The target is an ImmA/IrrE family metallo-endopeptidase from Enterococcus cecorum.

Target sequence: MNKALIDELIEKLVKECGTRDPFKIARQKNIIVLEEPLKEIKGYYNKIKRIQMIHINDELEYFERMFVCAHELGHALLHPNDQTNKLSTYSTVSTLKKEGEANYFATNLIVDGTVMWEIENPTNEQIMNFYGIPREMERFINR

Starting minibinder sequence: MERLISRYRQTVSTVDDDGDSFTVTVTIDTVRDGDVTYLKETIRVSDDDGVIEVTPEMEHRLR

Computed backbone of the complex, before any changes:
Amino acid sequence: MNKALIDELIEKLVKECGTRDPFKIARQKNIIVLEEPLKEIKGYYNKIKRIQMIHINDELEYFERMFVCAHELGHALLHPNDQTNKLSTYSTVSTLKKEGEANYFATNLIVDGTVMWEIENPTNEQIMNFYGIPREMERFINR
Amino acid sequence: MERLISRYRQTVSTVDDDGDSFTVTVTIDTVRDGDVTYLKETIRVSDDDGVIEVTPEMEHRLR
């Protein structure tokens, strides 16, 4: 995973869009965000012709909803032609590398440094609790 | 035999970078087939001239 390239992308997006909110960024990039009753599926990304779509489970709590949207936005921007369609019966090799890149993107888009205003020298657990980051994403937090 | 348990449908309109308008309709069916329940999704994209594409039925087995 090339973290420097992903960090540069995040910096560019925040400068261009004026926000770290993945829903607002998707809107500005003409990426459709659909909230749907996906049952046990949290979300996925697909592209039909030139139309990019982020599908999000409509029952997610606030923090998980933000993270899932940021994760799928990572796919839309880093892997635009690779679908993460969990509804497909096709076994596509979605590489662990690409999932890692989307997770790194999502984590570092959401973690903006404002936790440092509230907590001096925060632990990773404190950062994750502050931003609602899933525990399995700890390894993607920049220190 | 498959039995439809529920259906959800949502339609959204968008404009691409060239200014062309599109309509996206998502249909999600919950379907029972014997002891197995599936979530099935179809996405339809159209413009002012008609349907551009309909995805194959995408399936996910529940529980």

The structures and binding effects described here, however plausible, are computed predictions and were not measured.

Given Ile28→Phe, Thr30→Trp, Ile43→His and Met58→Ile, the first variant was expected to fall far short of the starting design in binding. It could not be placed reliably on the target, leaving its contacts unknown. Binder Ile43 had rested against target Ile48 and Met53, where histidine may have fitted poorly, but no single substitution could be blamed.

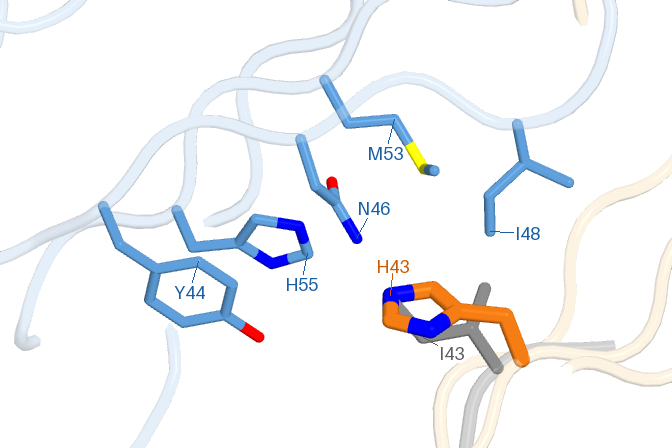
Ile43→His near target Ile48, Met53 and His55, with the old side chain in gray, the new one in orange and target residues in blue. Only one of the repeated predictions is pictured each time, with dashes for its possible hydrogen bonds; a bond that most other predictions lack is treated as absent in the text.

Under Tyr8→Gln, Met58→Phe, Glu59→Leu and His60→Ala, predicted binding was far worse than at the start. Binder Tyr8 had lain against target Pro37, and binder His60 had hydrogen-bonded to target Glu40. No dependable model of the complex emerged to show which change mattered.

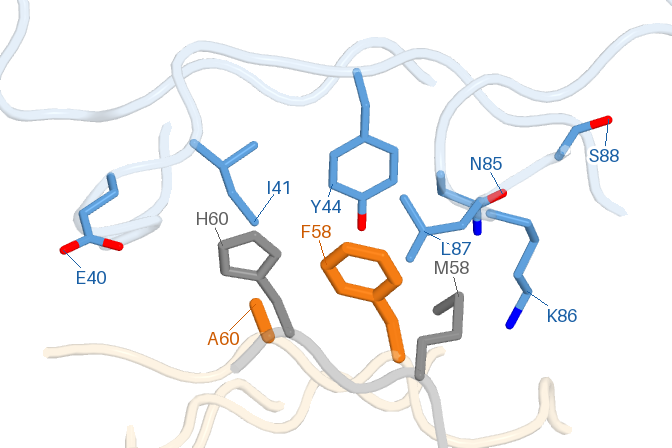
Met58→Phe and His60→Ala near target Glu40, Ile41, Tyr44, Asn85 and Leu87.

Introducing Phe22→Glu, Glu41→His, Met58→Ala and Glu59→Val sharply lowered predicted binding. Binder Glu22 gained a salt bridge to target Arg50, and binder His41 preserved the hydrogen bond to target Tyr44. Alanine, however, lost methionine's contact with target Asn85 and Leu87, and that missing bulk may have contributed.

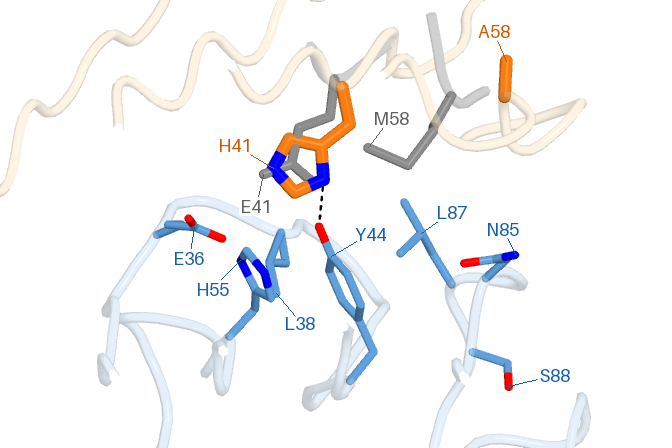
Glu41→His and Met58→Ala near target Tyr44, His55, Asn85 and Leu87.

Given Asp17→Leu, Val24→Arg, Thr55→Ile and Glu59→Val, the variant was expected to bind far less well than the starting design. Its placement was too uncertain to interpret. Leucine could not supply aspartate's hydrogen bond to target Asn30, and a long, charged arginine seemed ill suited to valine's nonpolar site beside target Met53.

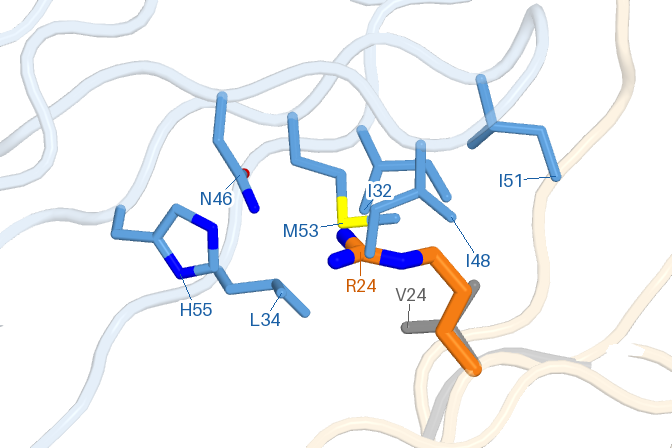
Val24→Arg, overlaid on the earlier design's pose, near target Ile32, Leu34, Ile51 and Met53.

Under Ser21→Pro, Ile52→Thr, Met58→Phe and His60→Ala, predicted binding was better, and all four were carried forward in the best design so far. Binder Phe58 still met target Asn85 and now reached target Ile41 and Tyr44, natural partners for an aromatic ring. Binder Thr52 touched target Ile48 as well as Lys49, while the new proline and alanine made no lasting contact. The ring was a plausible source of the gain, although the same substitutions at 58 and 60 had fared badly in different company.

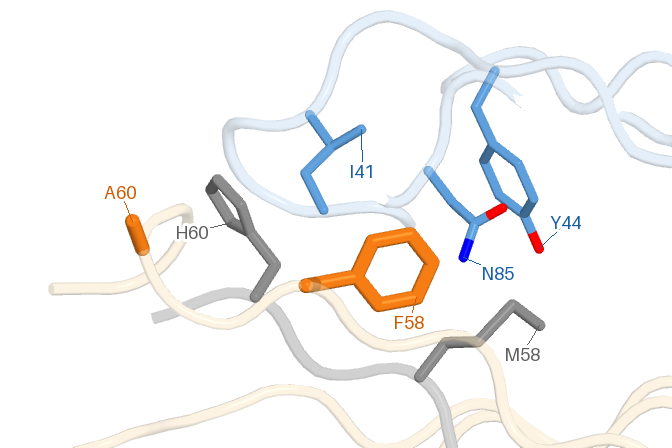
Met58→Phe and His60→Ala near target Ile41, Tyr44 and Asn85, with the old binder overlaid on the new pose.

Introducing Asp18→Glu, Phe58→Gly, Arg61→Ala and Leu62→Val into this new design lowered predicted binding. Glycine gave up the ring's contacts, alanine lost arginine's hydrogen bond to the backbone of target Asn85, and valine largely lost leucine's contact with target Lys39 and Glu40. Together, the shorter side chains probably left this end of the binder underpacked.

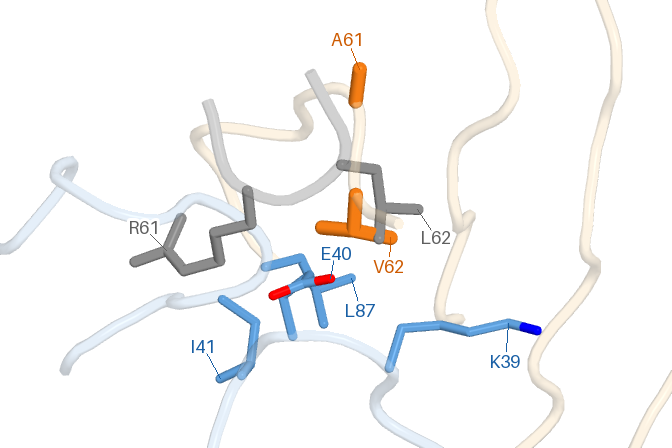
Arg61→Ala and Leu62→Val near target Lys39, Glu40 and Leu87, with the old binder overlaid.

Given Tyr8→Trp, Phe22→His, Ile43→Thr and Glu59→Leu, binding was expected to fall far below that of the best design so far. Binder residues 8 and 10 both lost their hydrogen bonds to the backbone of target Glu35. Histidine no longer reached target Ile32, nor threonine target His55, so several losses may have added up.

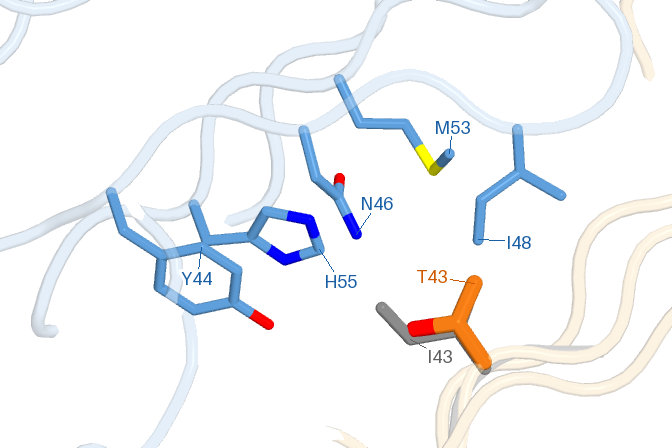
Ile43→Thr near target Ile48, Met53 and His55.

Under Thr30→Lys, Glu41→Phe and Asp47→Gly, modelled binding was worse. Phenylalanine removed a negative charge beside target Glu36 and met target Leu38 and Ile41, but sacrificed the hydrogen bond to target Tyr44. Glycine lost a salt bridge to target Lys49, and lysine lost threonine's contact with target Lys39. The new nonpolar contacts apparently did not compensate.

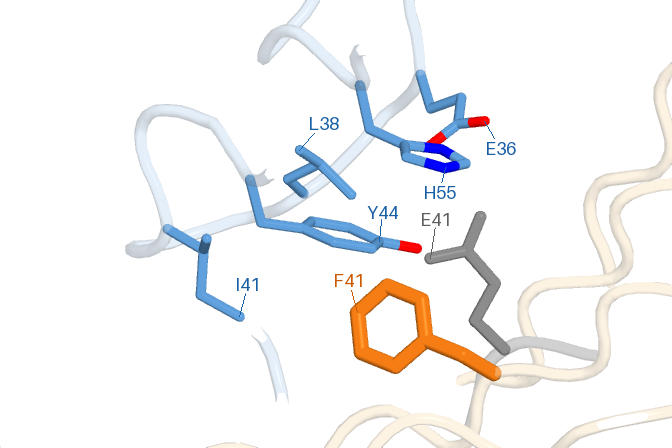
Glu41→Phe near target Glu36, Leu38, Ile41 and Tyr44.

Introducing Ile28→Thr, Glu41→Gln, Val54→Gly and Phe58→Ile reduced computed binding. Binder Gln41 looked favorable, hydrogen-bonding to target Glu36 and Tyr44. However, binder Thr28 left target Glu36 and only grazed target Pro37, while binder Ile58 missed target Asn85. Poorer packing may have outweighed any relief of charge repulsion.

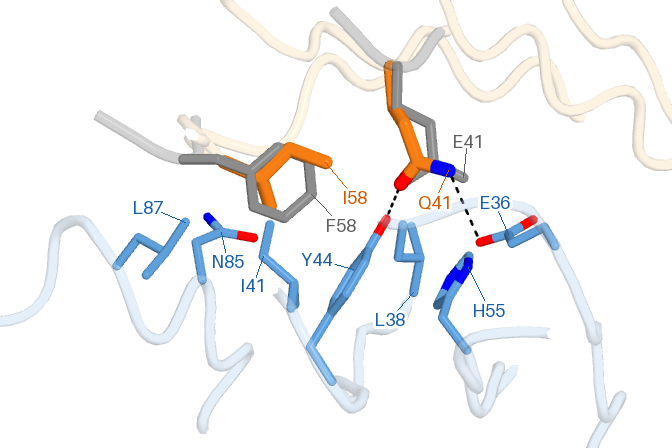
Glu41→Gln and Phe58→Ile near target Glu36, Ile41, Tyr44 and Asn85.

Given Gln10→Ala, Leu39→Phe, Asp47→Glu and Pro56→Ala, the variant was expected to trail the best design so far in binding. Binder Ala10 lost the hydrogen bond to the backbone of target Glu35, binder Phe39 lost contact with target Leu38, and binder Ala56 withdrew from target Tyr44. These losses seemingly counted for more than the glutamate's added salt bridge to target Arg50.

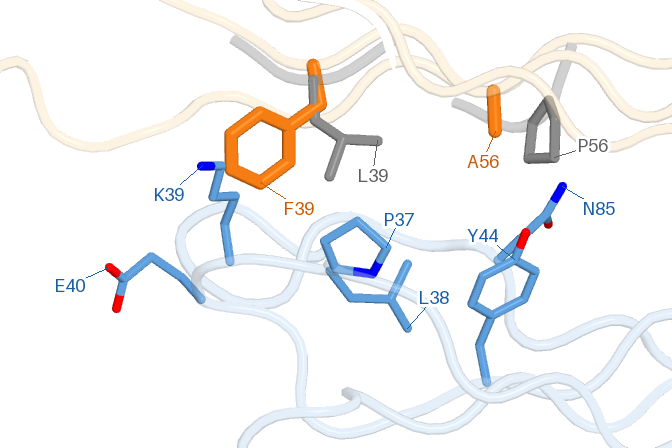
Leu39→Phe and Pro56→Ala near target Leu38, Lys39, Tyr44 and Asn85.

Under Gln10→Met, Asp17→Phe, Ile43→Ala and Phe58→Tyr, predicted binding was far worse. Binder Met10 and Phe17 traded hydrogen bonds to target Glu35 and Asn30 for nonpolar contact, and the new tyrosine retained only target Tyr44. Binder Ala43 no longer reached target Ile48, Met53 or His55, and vacating that largely hydrophobic patch was probably costly.

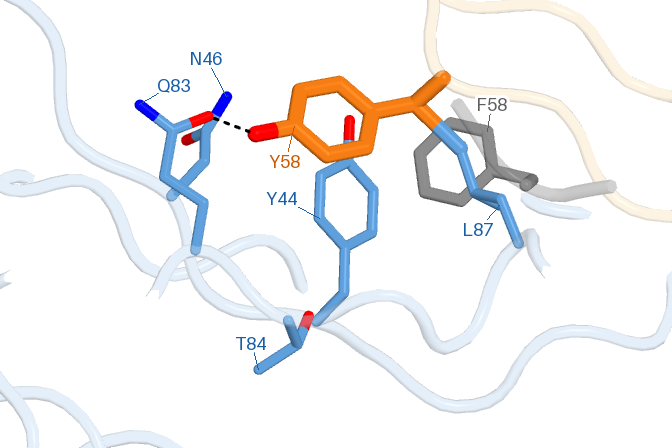
Phe58→Tyr near target Tyr44, Asn46 and Leu87, with the old binder overlaid.

Introducing Asp17→Asn, Phe22→Tyr and Arg61→Gln left predicted binding about the same, and the substitutions were not kept. Asparagine preserved the hydrogen bond to target Asn30, and tyrosine covered target Ile32 and Ile51 as phenylalanine had. Binder Gln61 exchanged a hydrogen bond to the backbone of target Asn85 for contact with target Ile41, suggesting that the bond was dispensable.

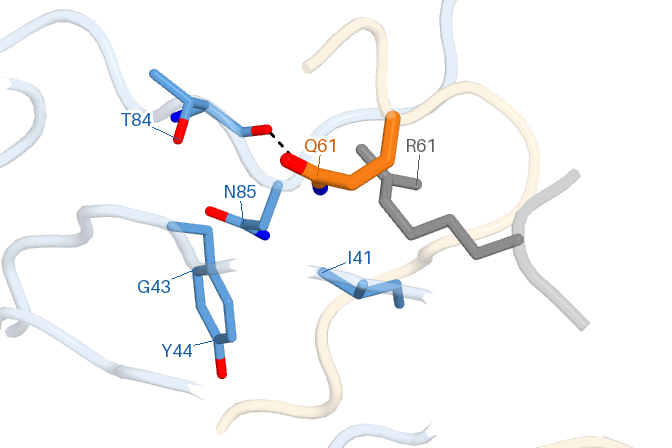
Arg61→Gln near target Ile41 and Asn85, with the old binder overlaid.

Given Tyr8→Lys, Pro56→Tyr, Glu57→Asp and Phe58→Trp, the variant was expected roughly to equal the best design so far in binding, and it was set aside. Tryptophan kept a ring against target Ile41 and Tyr44, while binder Tyr56 added a hydrogen bond to target Asn46. That may have offset the loss of binder Tyr8's hydrogen bond to target Glu35 and binder Glu57's salt bridge to target Lys86.

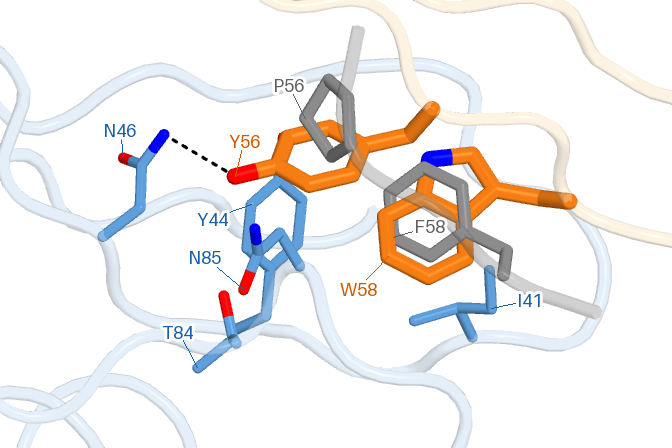
Phe58→Trp and Pro56→Tyr near target Ile41, Tyr44, Asn46 and Asn85.

Under Gln10→Tyr, Asp17→Ser, Thr52→Tyr and Leu62→Arg, computed binding was far worse. Binder Tyr10 leaned on target Leu34, but the hydrogen bonds to the backbone of target Glu35 again disappeared, a likely contributor. Serine scarcely reached target Asn30, and arginine lost leucine's contact with target Lys39 and Glu40. New polar contacts with target Lys49, including a hydrogen bond from binder Tyr52, seemed insufficient.

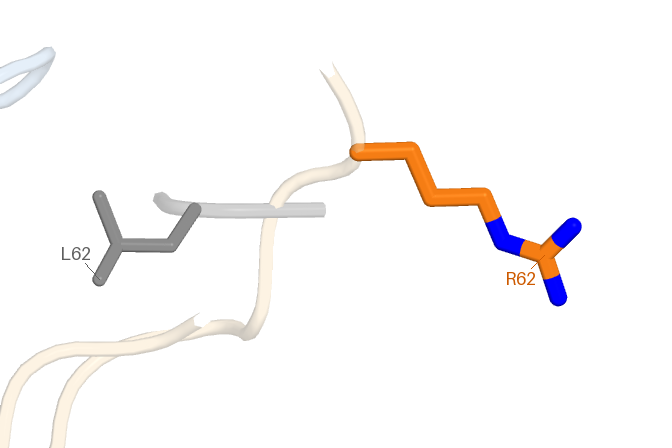
Leu62→Arg, with the old binder overlaid and no target residue near enough to draw.

Introducing Phe22→Ala, Ile43→Gln, Val45→Leu and Leu62→Arg left predicted binding essentially intact, and the best design so far stood. Binder Gln43 replaced isoleucine's packing with hydrogen bonds to target Tyr44, Asn46 and His55, suggesting that a polar residue could serve there if it found partners. Binder Leu45 extended to target Lys49 and Ile51, perhaps covering for the ring lost at binder position 22.

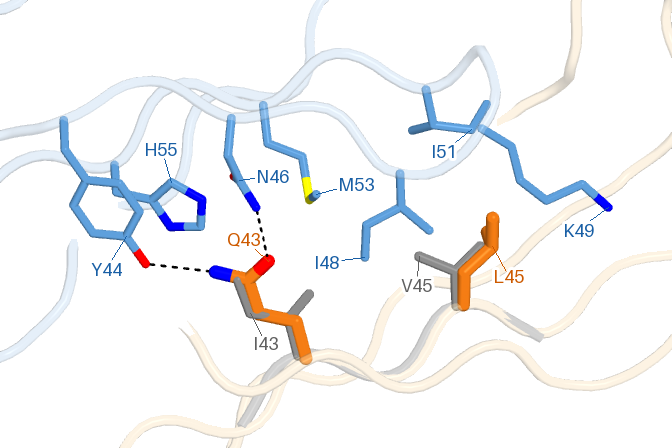
Ile43→Gln and Val45→Leu near target Tyr44, Asn46, Ile48, Ile51 and His55.

Given Ser6→Glu, Val24→Ile and Pro56→Gln, the variant was expected to surpass the best design so far in binding, and all three were kept. Binder Glu6 formed a salt bridge to target Lys39 where serine had lacked a partner. Binder Ile24 settled against target Ile32 and Met53, a hydrophobic surface that valine had only skimmed. Binder Gln56 added hydrogen bonds to target Tyr44 and Asn85, which proline had simply lain against. Any of the three could have helped.

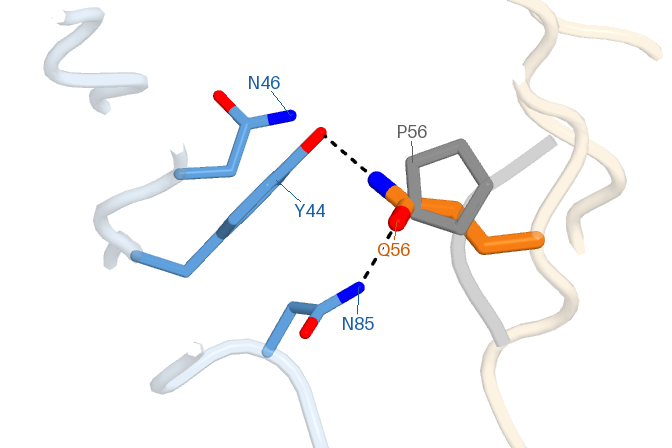
Pro56→Gln near target Tyr44, Asn46 and Asn85.

Under Val12→Ala, Phe22→Met, Leu39→Pro and Val54→Leu, predicted binding was worse than in this updated design. Binder Met22 shifted from target Ile32 toward Lys49, while the contacts of binder residues 12 and 54 were unchanged. Binder Pro39 lost contact with target Leu38 and, lacking a backbone amide hydrogen, may also have disturbed its own strand.

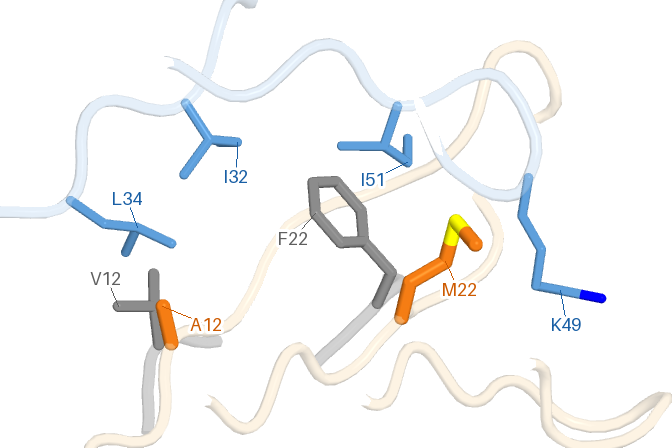
Phe22→Met and Val12→Ala near target Ile32, Leu34, Lys49 and Ile51.

Introducing Thr14→Val, Asp17→Gln, Phe22→Lys and Val54→Gly raised predicted binding, and all four were retained. Binder Val14 sat against target Ile32, which threonine had only brushed, and binder Val12 engaged target Leu34. Glutamine moved from target Asn30 to Arg50, lysine kept contact with target Ile51, and glycine mostly let go of target Ile48. Better nonpolar contact along the binder's first strand may explain the gain, though no substitution was tested alone.

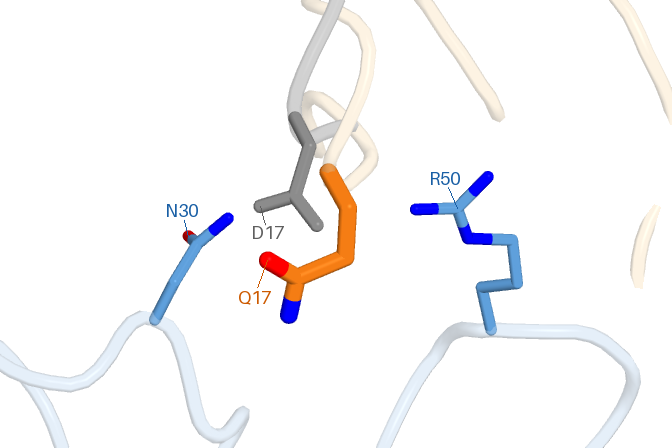
Asp17→Gln near target Asn30 and Arg50, with the old binder overlaid.

Given Ile24→Phe, Thr55→Leu, Gln56→Tyr and Ala60→Val, binding was expected to fall far short of the best design so far. In that design binder Gln56 had come to hydrogen-bond with target Asn46 and the backbone of target Lys47, whereas tyrosine offered only packing. Binder Phe24 left target Ile32 for Ile48 and Ile51, and binder Gln10 lost its bond to target Glu35. The added bulk may have shifted the interface.

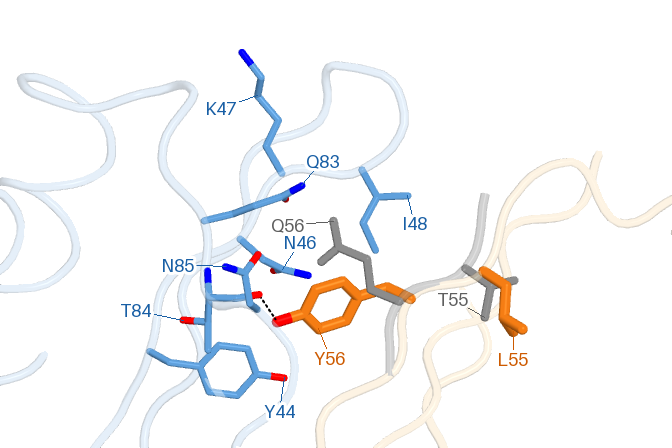
Gln56→Tyr and Thr55→Leu near target Tyr44, Asn46, Lys47 and Ile48.

The best design overall combined Ser6→Glu, Thr14→Val, Asp17→Gln, Ser21→Pro, Phe22→Lys, Val24→Ile, Ile52→Thr, Val54→Gly, Pro56→Gln, Met58→Phe and His60→Ala. It was predicted to bind far better than the starting design, with a confidently modelled interface.

Final sequence: MERLIERYRQTVSVVDQDGDPKTITVTIDTVRDGDVTYLKETIRVSDDDGVTEGTQEFEARLR

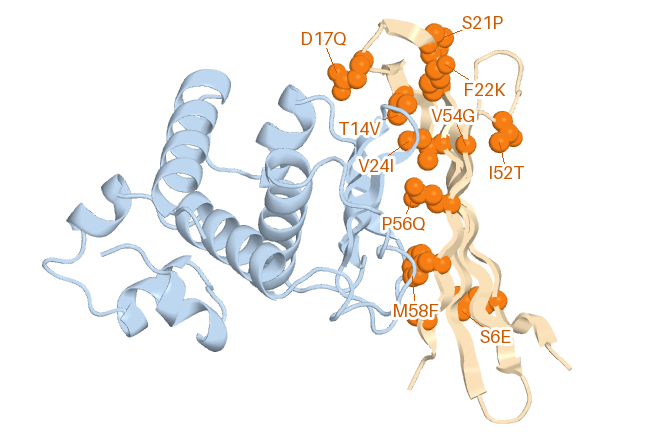
The final complex, with the target in pale blue, the binder in pale orange and side chains that differ from the start as orange spheres.

Because substitutions always came in groups, the preferences at each position are inferences. The predictions favored medium-sized aliphatic side chains over the target's strand residues Ile32, Leu34, Ile48, Ile51 and Met53, supplied by binder Val12, Val14, Ile24, Ile43 and Val45. They also favored binder Ile28 against target Pro37, binder Leu39 against target Leu38, and binder Phe58 against target Tyr44. Tryptophan at 58 and a hydrogen-bonded glutamine at 43 appeared tolerable, and position 22 did not need a ring.

Around this core, the predictions favored well-placed polar groups: binder Gln10 at the backbone of target Glu35, binder Glu6 at target Lys39, binder Gln56 near target Asn46, and binder Glu41 at target Tyr44 despite the neighboring negative charge. The binder changes to avoid, judging by the variants with poorer predicted binding, were replacing Gln10, Leu39 or Glu41, shrinking residues 43 or 58, and putting a side chain as large as arginine or phenylalanine at position 24.